Biochemist: The target is an archaeal TerB family tellurite resistance protein.

Target sequence: MLPDSIDLISDEQKRLYISTLIIICGADGELVREEMAALESAMGQALIHPEGRADLRQTLVNIPKLNPILDRLELTTARLALRDGFIIAACDGDYADEEISILQKIKEKAELSDEVFQQLMEWVQDGWVWHTKGRTIIDVNLLGDDKIHLDSK

Starting minibinder: MLKRYQVFLLLIKVGGGISFNQISAFREVVGDQEYISKQDLKDLLDVMEIPDDAQQEYFDAYEEAEQ

All structures and binding effects here are predicted from computer models, not measured.

How does R4A+I18R+R27Y in the binder rate: does it help, hurt, or make no difference?

Structural biologist: It is predicted to hurt badly, so the starting design remains our reference, the best so far. There, binder R4 and R27 form salt bridges with target E122, and R27 also bonds to target D126 and Q125. Binder loop residue I18 lies against target Y95, their backbones hydrogen-bonded. The variant has no reliable bound structure. Removing two charge partners and putting a charge in a nonpolar spot could both contribute.

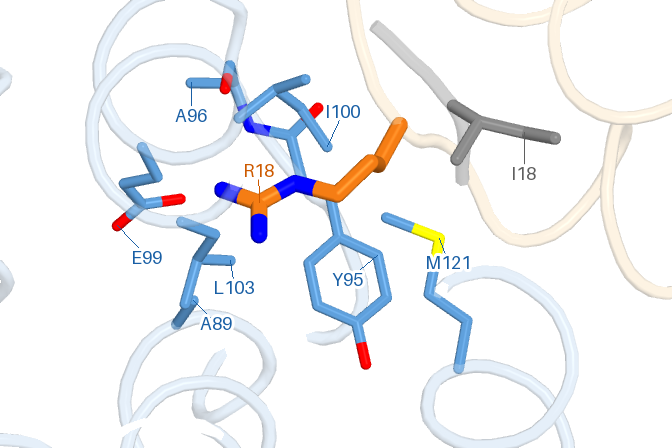
I18R overlaid on the starting pose near target Y95, I100 and M121, with the old side chain gray, the new one orange and target residues blue. Here and below, any dashes link polar atoms that lie close in one sampled model; only those that persist from model to model count as bonds in the text.

Biochemist: Would you label L9M a gain, a loss, or neutral for binding?

Structural biologist: A predicted gain, and it becomes the reference. At this position in the binder's first helix, leucine and methionine both rest against target D114 and F117. With the partners unchanged, I can only infer that the longer, more flexible chain fits that surface better.

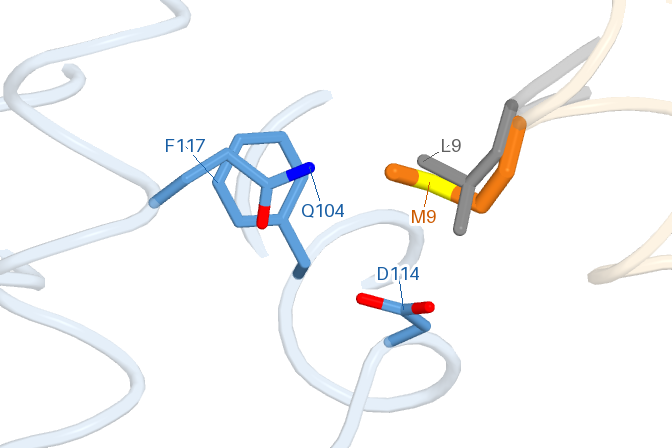
L9M beside target Q104, D114 and F117.

Biochemist: Does I12V+F26Q reduce affinity for the target?

Structural biologist: Yes, modelled affinity falls, and the reference stands. Binder I12, in the first helix, spans target I100 and M121, whereas the shorter valine keeps only I100. Binder position 26, in the second helix, just grazes the target either way. Elsewhere, binder R4 gains a hydrogen bond to target Q118, while R27 loses its salt bridge to target E122. Reduced nonpolar packing is a plausible cause, though neither substitution is isolated.

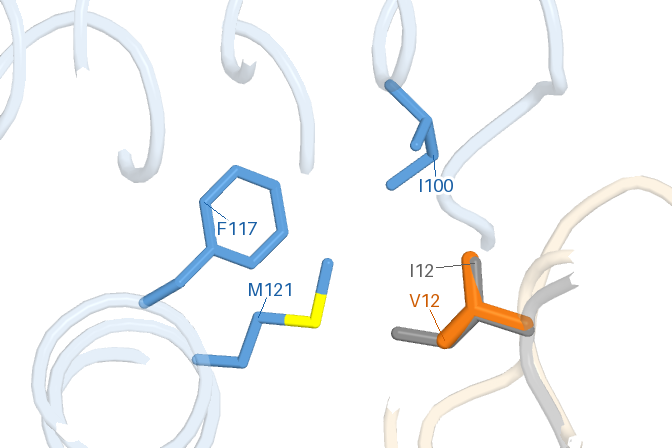
I12V with target I100, F117 and M121.

Biochemist: Explain what Y5H+N21K does to binding.

Structural biologist: It enhances predicted binding, and both substitutions carry forward. In the binder's first helix, histidine sits against target D114 and E115, as tyrosine does. In the second, lysine retains asparagine's contact with target H149. A smaller polar residue may suit the acidic pair, but these contacts don't explain the gain.

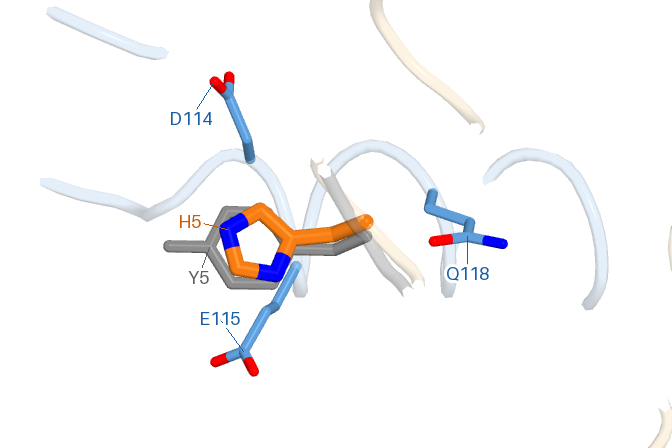
Y5H next to target D114, E115 and Q118.

Biochemist: Does F20I improve binding?

Structural biologist: No, it is expected to make binding worse, so we keep phenylalanine. From the binder's second helix, F20 nestles among target A90, G93, Y95, Q125, W128 and I148. Isoleucine preserves the backbone hydrogen bond to G93, but gives up A90, Y95, I148 and a hydrogen bond to Q125. Binder I23 also trades target Q125 for M121. In this setting, the smaller side chain seems to fill the pocket less well.

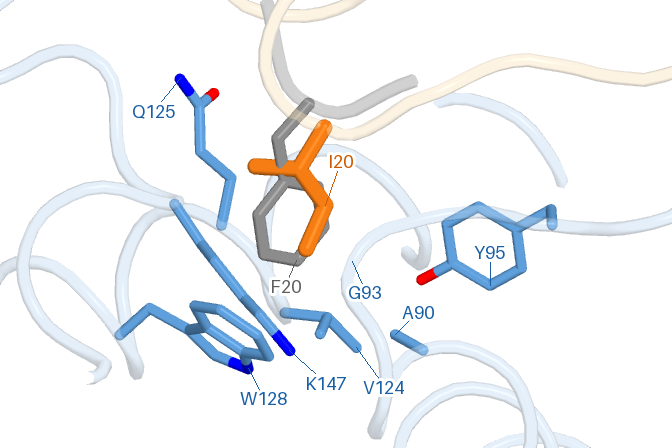
F20I among target A90, G93, Y95, Q125 and W128.

Biochemist: Classify F20L+I23L+E28M as affinity-enhancing, affinity-reducing, or neutral.

Structural biologist: Affinity-reducing in the prediction, and it is set aside. All three lie in the binder's second helix. L20 holds on to only G93 of the target pocket. L23 exchanges target Y95 for M121, which binder I12 no longer contacts. Position 28 has no consistent partner before or after. The emptier pocket is my main suspect, but the substitutions come together.

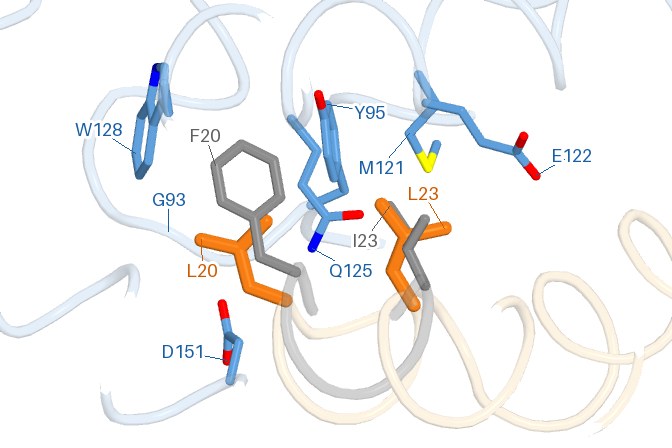
F20L+I23L with target G93, Y95, M121, Q125 and W128.

Biochemist: Rate G16K+F20I+S24A: helps, hurts, or neutral?

Structural biologist: It helps predicted binding and becomes the reference. In the binder loop, K16 lies against target D97, which glycine hardly reaches, bringing a positive charge near an acid. Binder I20 contacts target A90, G93, Q125 and I148. Binder A24 gives up serine's hydrogen bond to target Q125 and its contact with H149, while binder I23 adds target M121 and E122.

Since F20I alone is unfavorable, one or both companions apparently offset its cost or let the helix settle differently. A substitution's value can depend on its background.

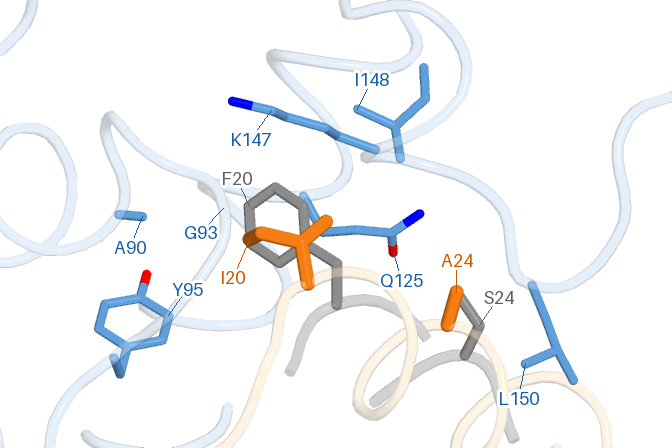
F20I+S24A near target A90, G93, Q125, I148 and L150.

Biochemist: Is I18V+A25P a gain, a loss, or neutral?

Structural biologist: A large predicted loss, with no dependable placement on the target, so the reference stays. Binder I18 now touches both Y95 and M121 of the target, and valine would shorten its reach. Binder A25 only brushes target L150, but it sits in the second helix, which proline could distort because it lacks a backbone amide hydrogen. Either could be responsible.

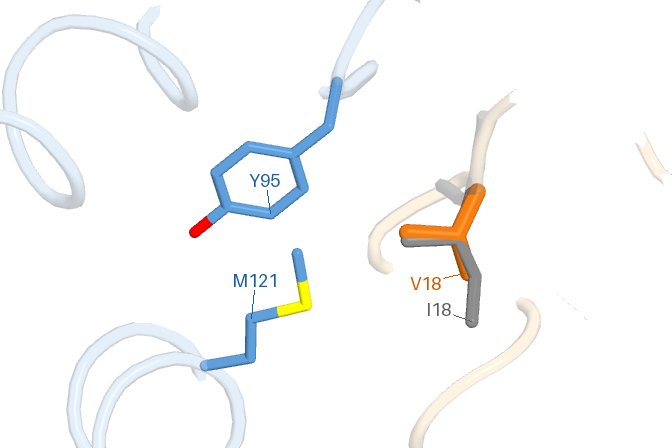
I18V beside target Y95 and M121.

Biochemist: Does K21R reduce the binder's affinity?

Structural biologist: No, computed affinity stays about the same, and lysine is retained. Binder K21 skims target K147 and L150. Arginine leans on K147, and the residue hydrogen-bonds to the target backbone at D146 and K147. Binder H5 also gains a bond to target E115, and binder E28 meets target L150. The extra contacts bring no clear benefit, perhaps because exposed polar groups already bond well with water.

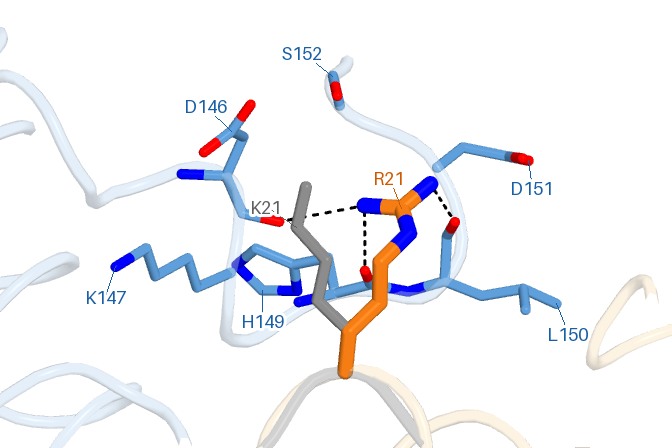
K21R near target D146, K147, H149 and L150.

Biochemist: What does M9I do to binding?

Structural biologist: It impairs modelled binding, so methionine stays. Isoleucine keeps target D114 but loses the aromatic ring of F117. Leucine reaches both and still trails methionine, which suggests that an unbranched, flexible chain fits here better than either branched one.

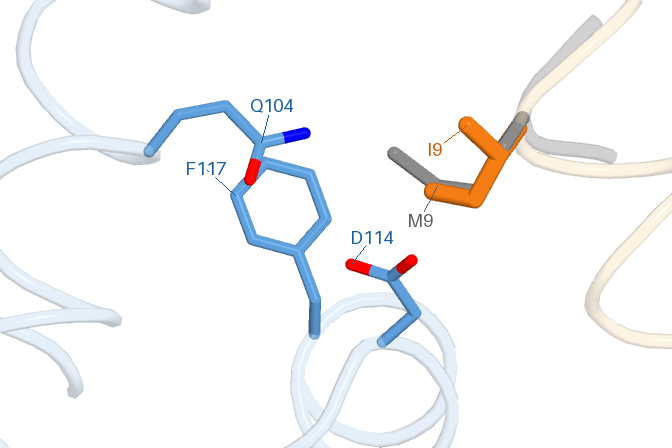
M9I with target Q104, D114 and F117.

Biochemist: Does Q22R+M48R improve binding?

Structural biologist: No, predicted binding worsens, and neither is kept. These positions, in the binder's second and third helices, make no lasting target contact in either design. Binder K16 does lose target D97, so the effect may be indirect, but the contacts leave the cause unclear.

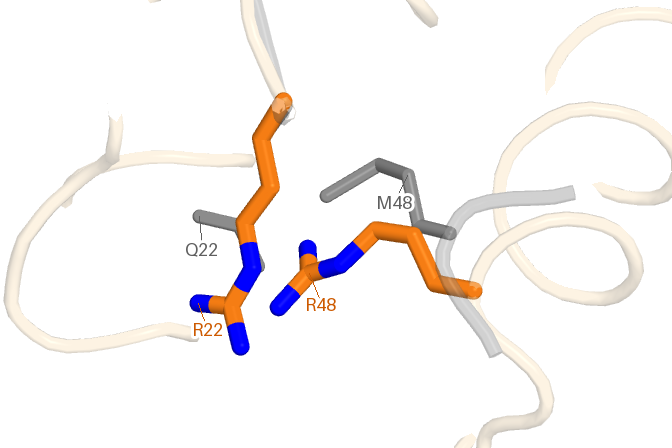
Q22R+M48R, with no target residue close enough to draw.

Biochemist: How would you classify I20Q: affinity-enhancing, affinity-reducing, or neutral?

Structural biologist: Strongly affinity-reducing, by prediction, so the reference holds. Glutamine keeps the backbone bond to target G93 and adds hydrogen bonds to D94 and Q125, yet loses isoleucine's packing against A90, Q125 and I148. Target E122 also loses its contact with binder I23 and its salt bridge with binder R27. A polar amide is probably a poor replacement for hydrocarbon in this pocket, even with new hydrogen bonds.

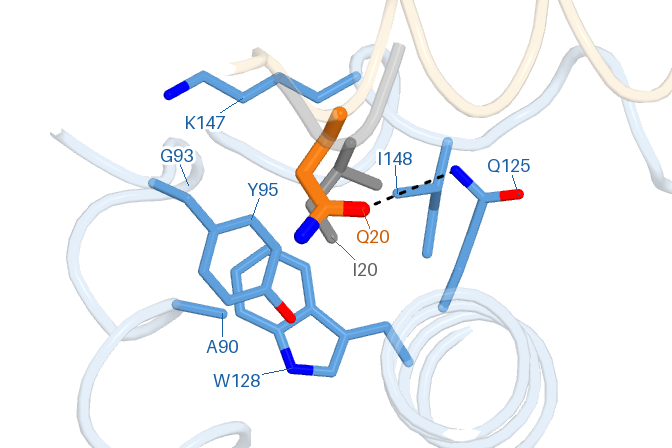
I20Q among target A90, G93, Q125, W128 and I148.

Biochemist: Does F8Y help, hurt, or come out neutral?

Structural biologist: It is predicted to be roughly neutral, and phenylalanine remains. Both rings extend from the binder's first helix onto target Q118 and M121, and tyrosine adds packing and a hydrogen bond with E122. Binder K3 gains a salt bridge to target E115, and binder R4 and H5 reach target Q118. However, binder M9, K16 and I18 lose target D114, D97 and M121, respectively. The gains and losses may cancel.

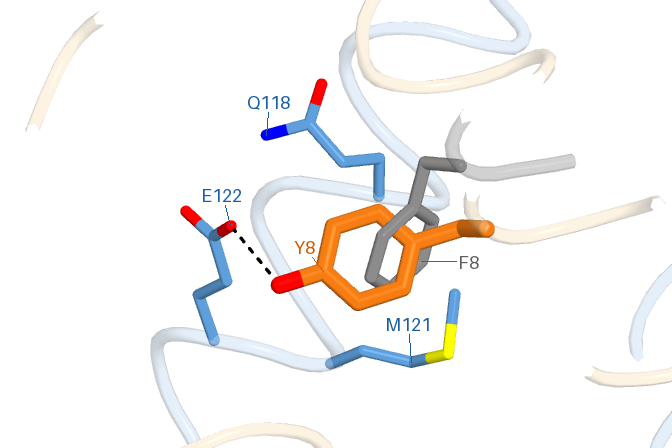
F8Y against target Q118, M121 and E122.

Biochemist: Label H5S+I18Y+I23L as a gain, a loss, or neutral.

Structural biologist: A large loss in computed binding, leaving the reference in place. Binder S5 adds a hydrogen bond to target E115. But binder Y18 and L23 both lose the packing their isoleucines make with target Y95, although the backbone bond from position 18 survives. Binder I12 also parts from target M121. I suspect the disturbed nonpolar center, without being able to blame a single substitution.

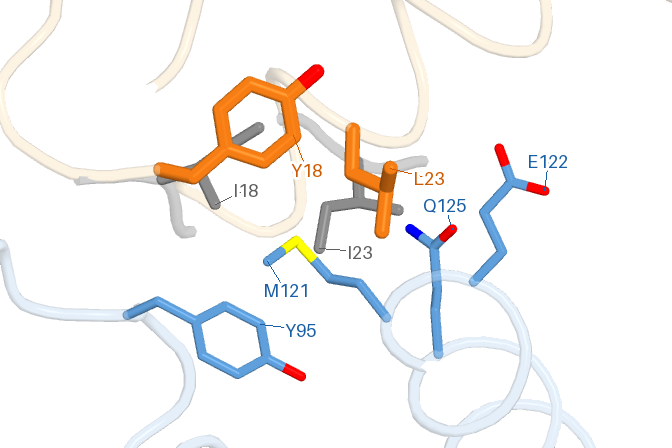
I18Y+I23L with target Y95, M121, E122 and Q125.

Biochemist: Does H5N reduce affinity?

Structural biologist: No, it raises predicted affinity and becomes the reference. Asparagine keeps histidine's contacts with target D114 and E115, and adds hydrogen bonds to the D114 backbone and to Q118. Elsewhere, binder E28 meets target L150, and binder R27 loses its salt bridge to target E122. The short amide may have just the geometry to link successive turns of the target helix.

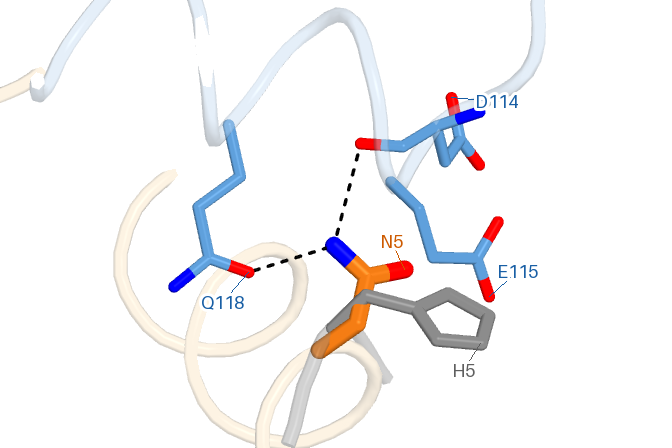
H5N beside target D114, E115 and Q118.

Biochemist: Explain the effect of I12N+A24Q+R27H on binding.

Structural biologist: It severely impairs predicted binding, gives no trustworthy complex, and is dropped. In the reference, binder I12 covers target I100 and M121, binder A24 sits against target Q125, and binder R27 hydrogen-bonds to target E122 and Q125 while pairing with D126. Asparagine puts a polar group on a greasy patch, glutamine may crowd its neighbors, and histidine lacks arginine's reach and dependable charge. Their shares cannot be separated.

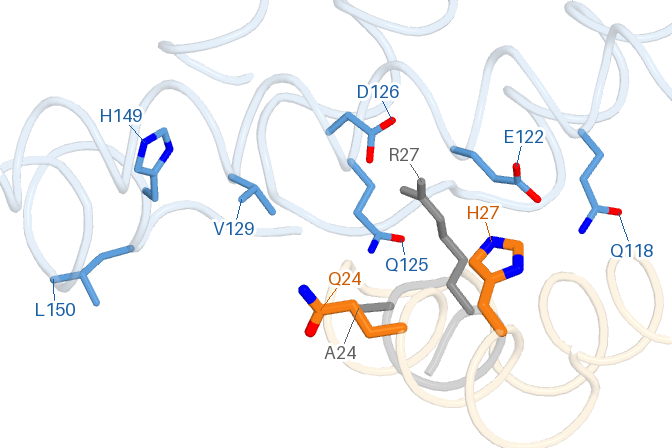
A24Q+R27H near target E122, Q125, D126 and L150.

Biochemist: Which design is best overall?

Structural biologist: The one carrying Y5N+L9M+G16K+F20I+N21K+S24A relative to the start. It is predicted to bind far better than the starting design, with a confidently modelled interface.

Final sequence: MLKRNQVFMLLIKVGKGISIKQIAAFREVVGDQEYISKQDLKDLLDVMEIPDDAQQEYFDAYEEAEQ

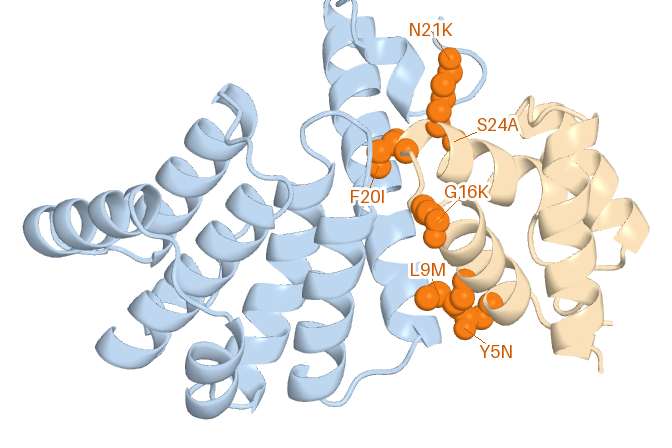
The final complex, with the target pale blue, the binder pale orange and side chains that differ from the start as orange spheres.

Biochemist: What does this target want from a binder?

Structural biologist: The predictions favor a nonpolar center: an aromatic ring at binder position 8 against target M121, methionine at 9 against target F117, and isoleucines at 12, 18 and 23 covering target I100, M121 and Y95. The binder backbone at 18 and 20 hydrogen-bonds to target Y95 and G93. Position 20 needs a hydrophobic side chain, with phenylalanine preferred in the direct comparison and isoleucine doing well alongside binder K16 and A24.

Around that center, they favor asparagine at binder position 5, bonding to target D114 and Q118. The best design also sets binder R4, K16 and R27 against the target acids E122, D97 and D126, while lysine and arginine serve about equally at 21.

They disfavor glutamine at binder position 20 and the branched leucine or isoleucine at 9. Combined variants also caution against replacing the isoleucines at 12, 18 and 23, removing R27, or putting proline in the second helix. Extra hydrogen bonds are not expected to pay when they cost nonpolar packing.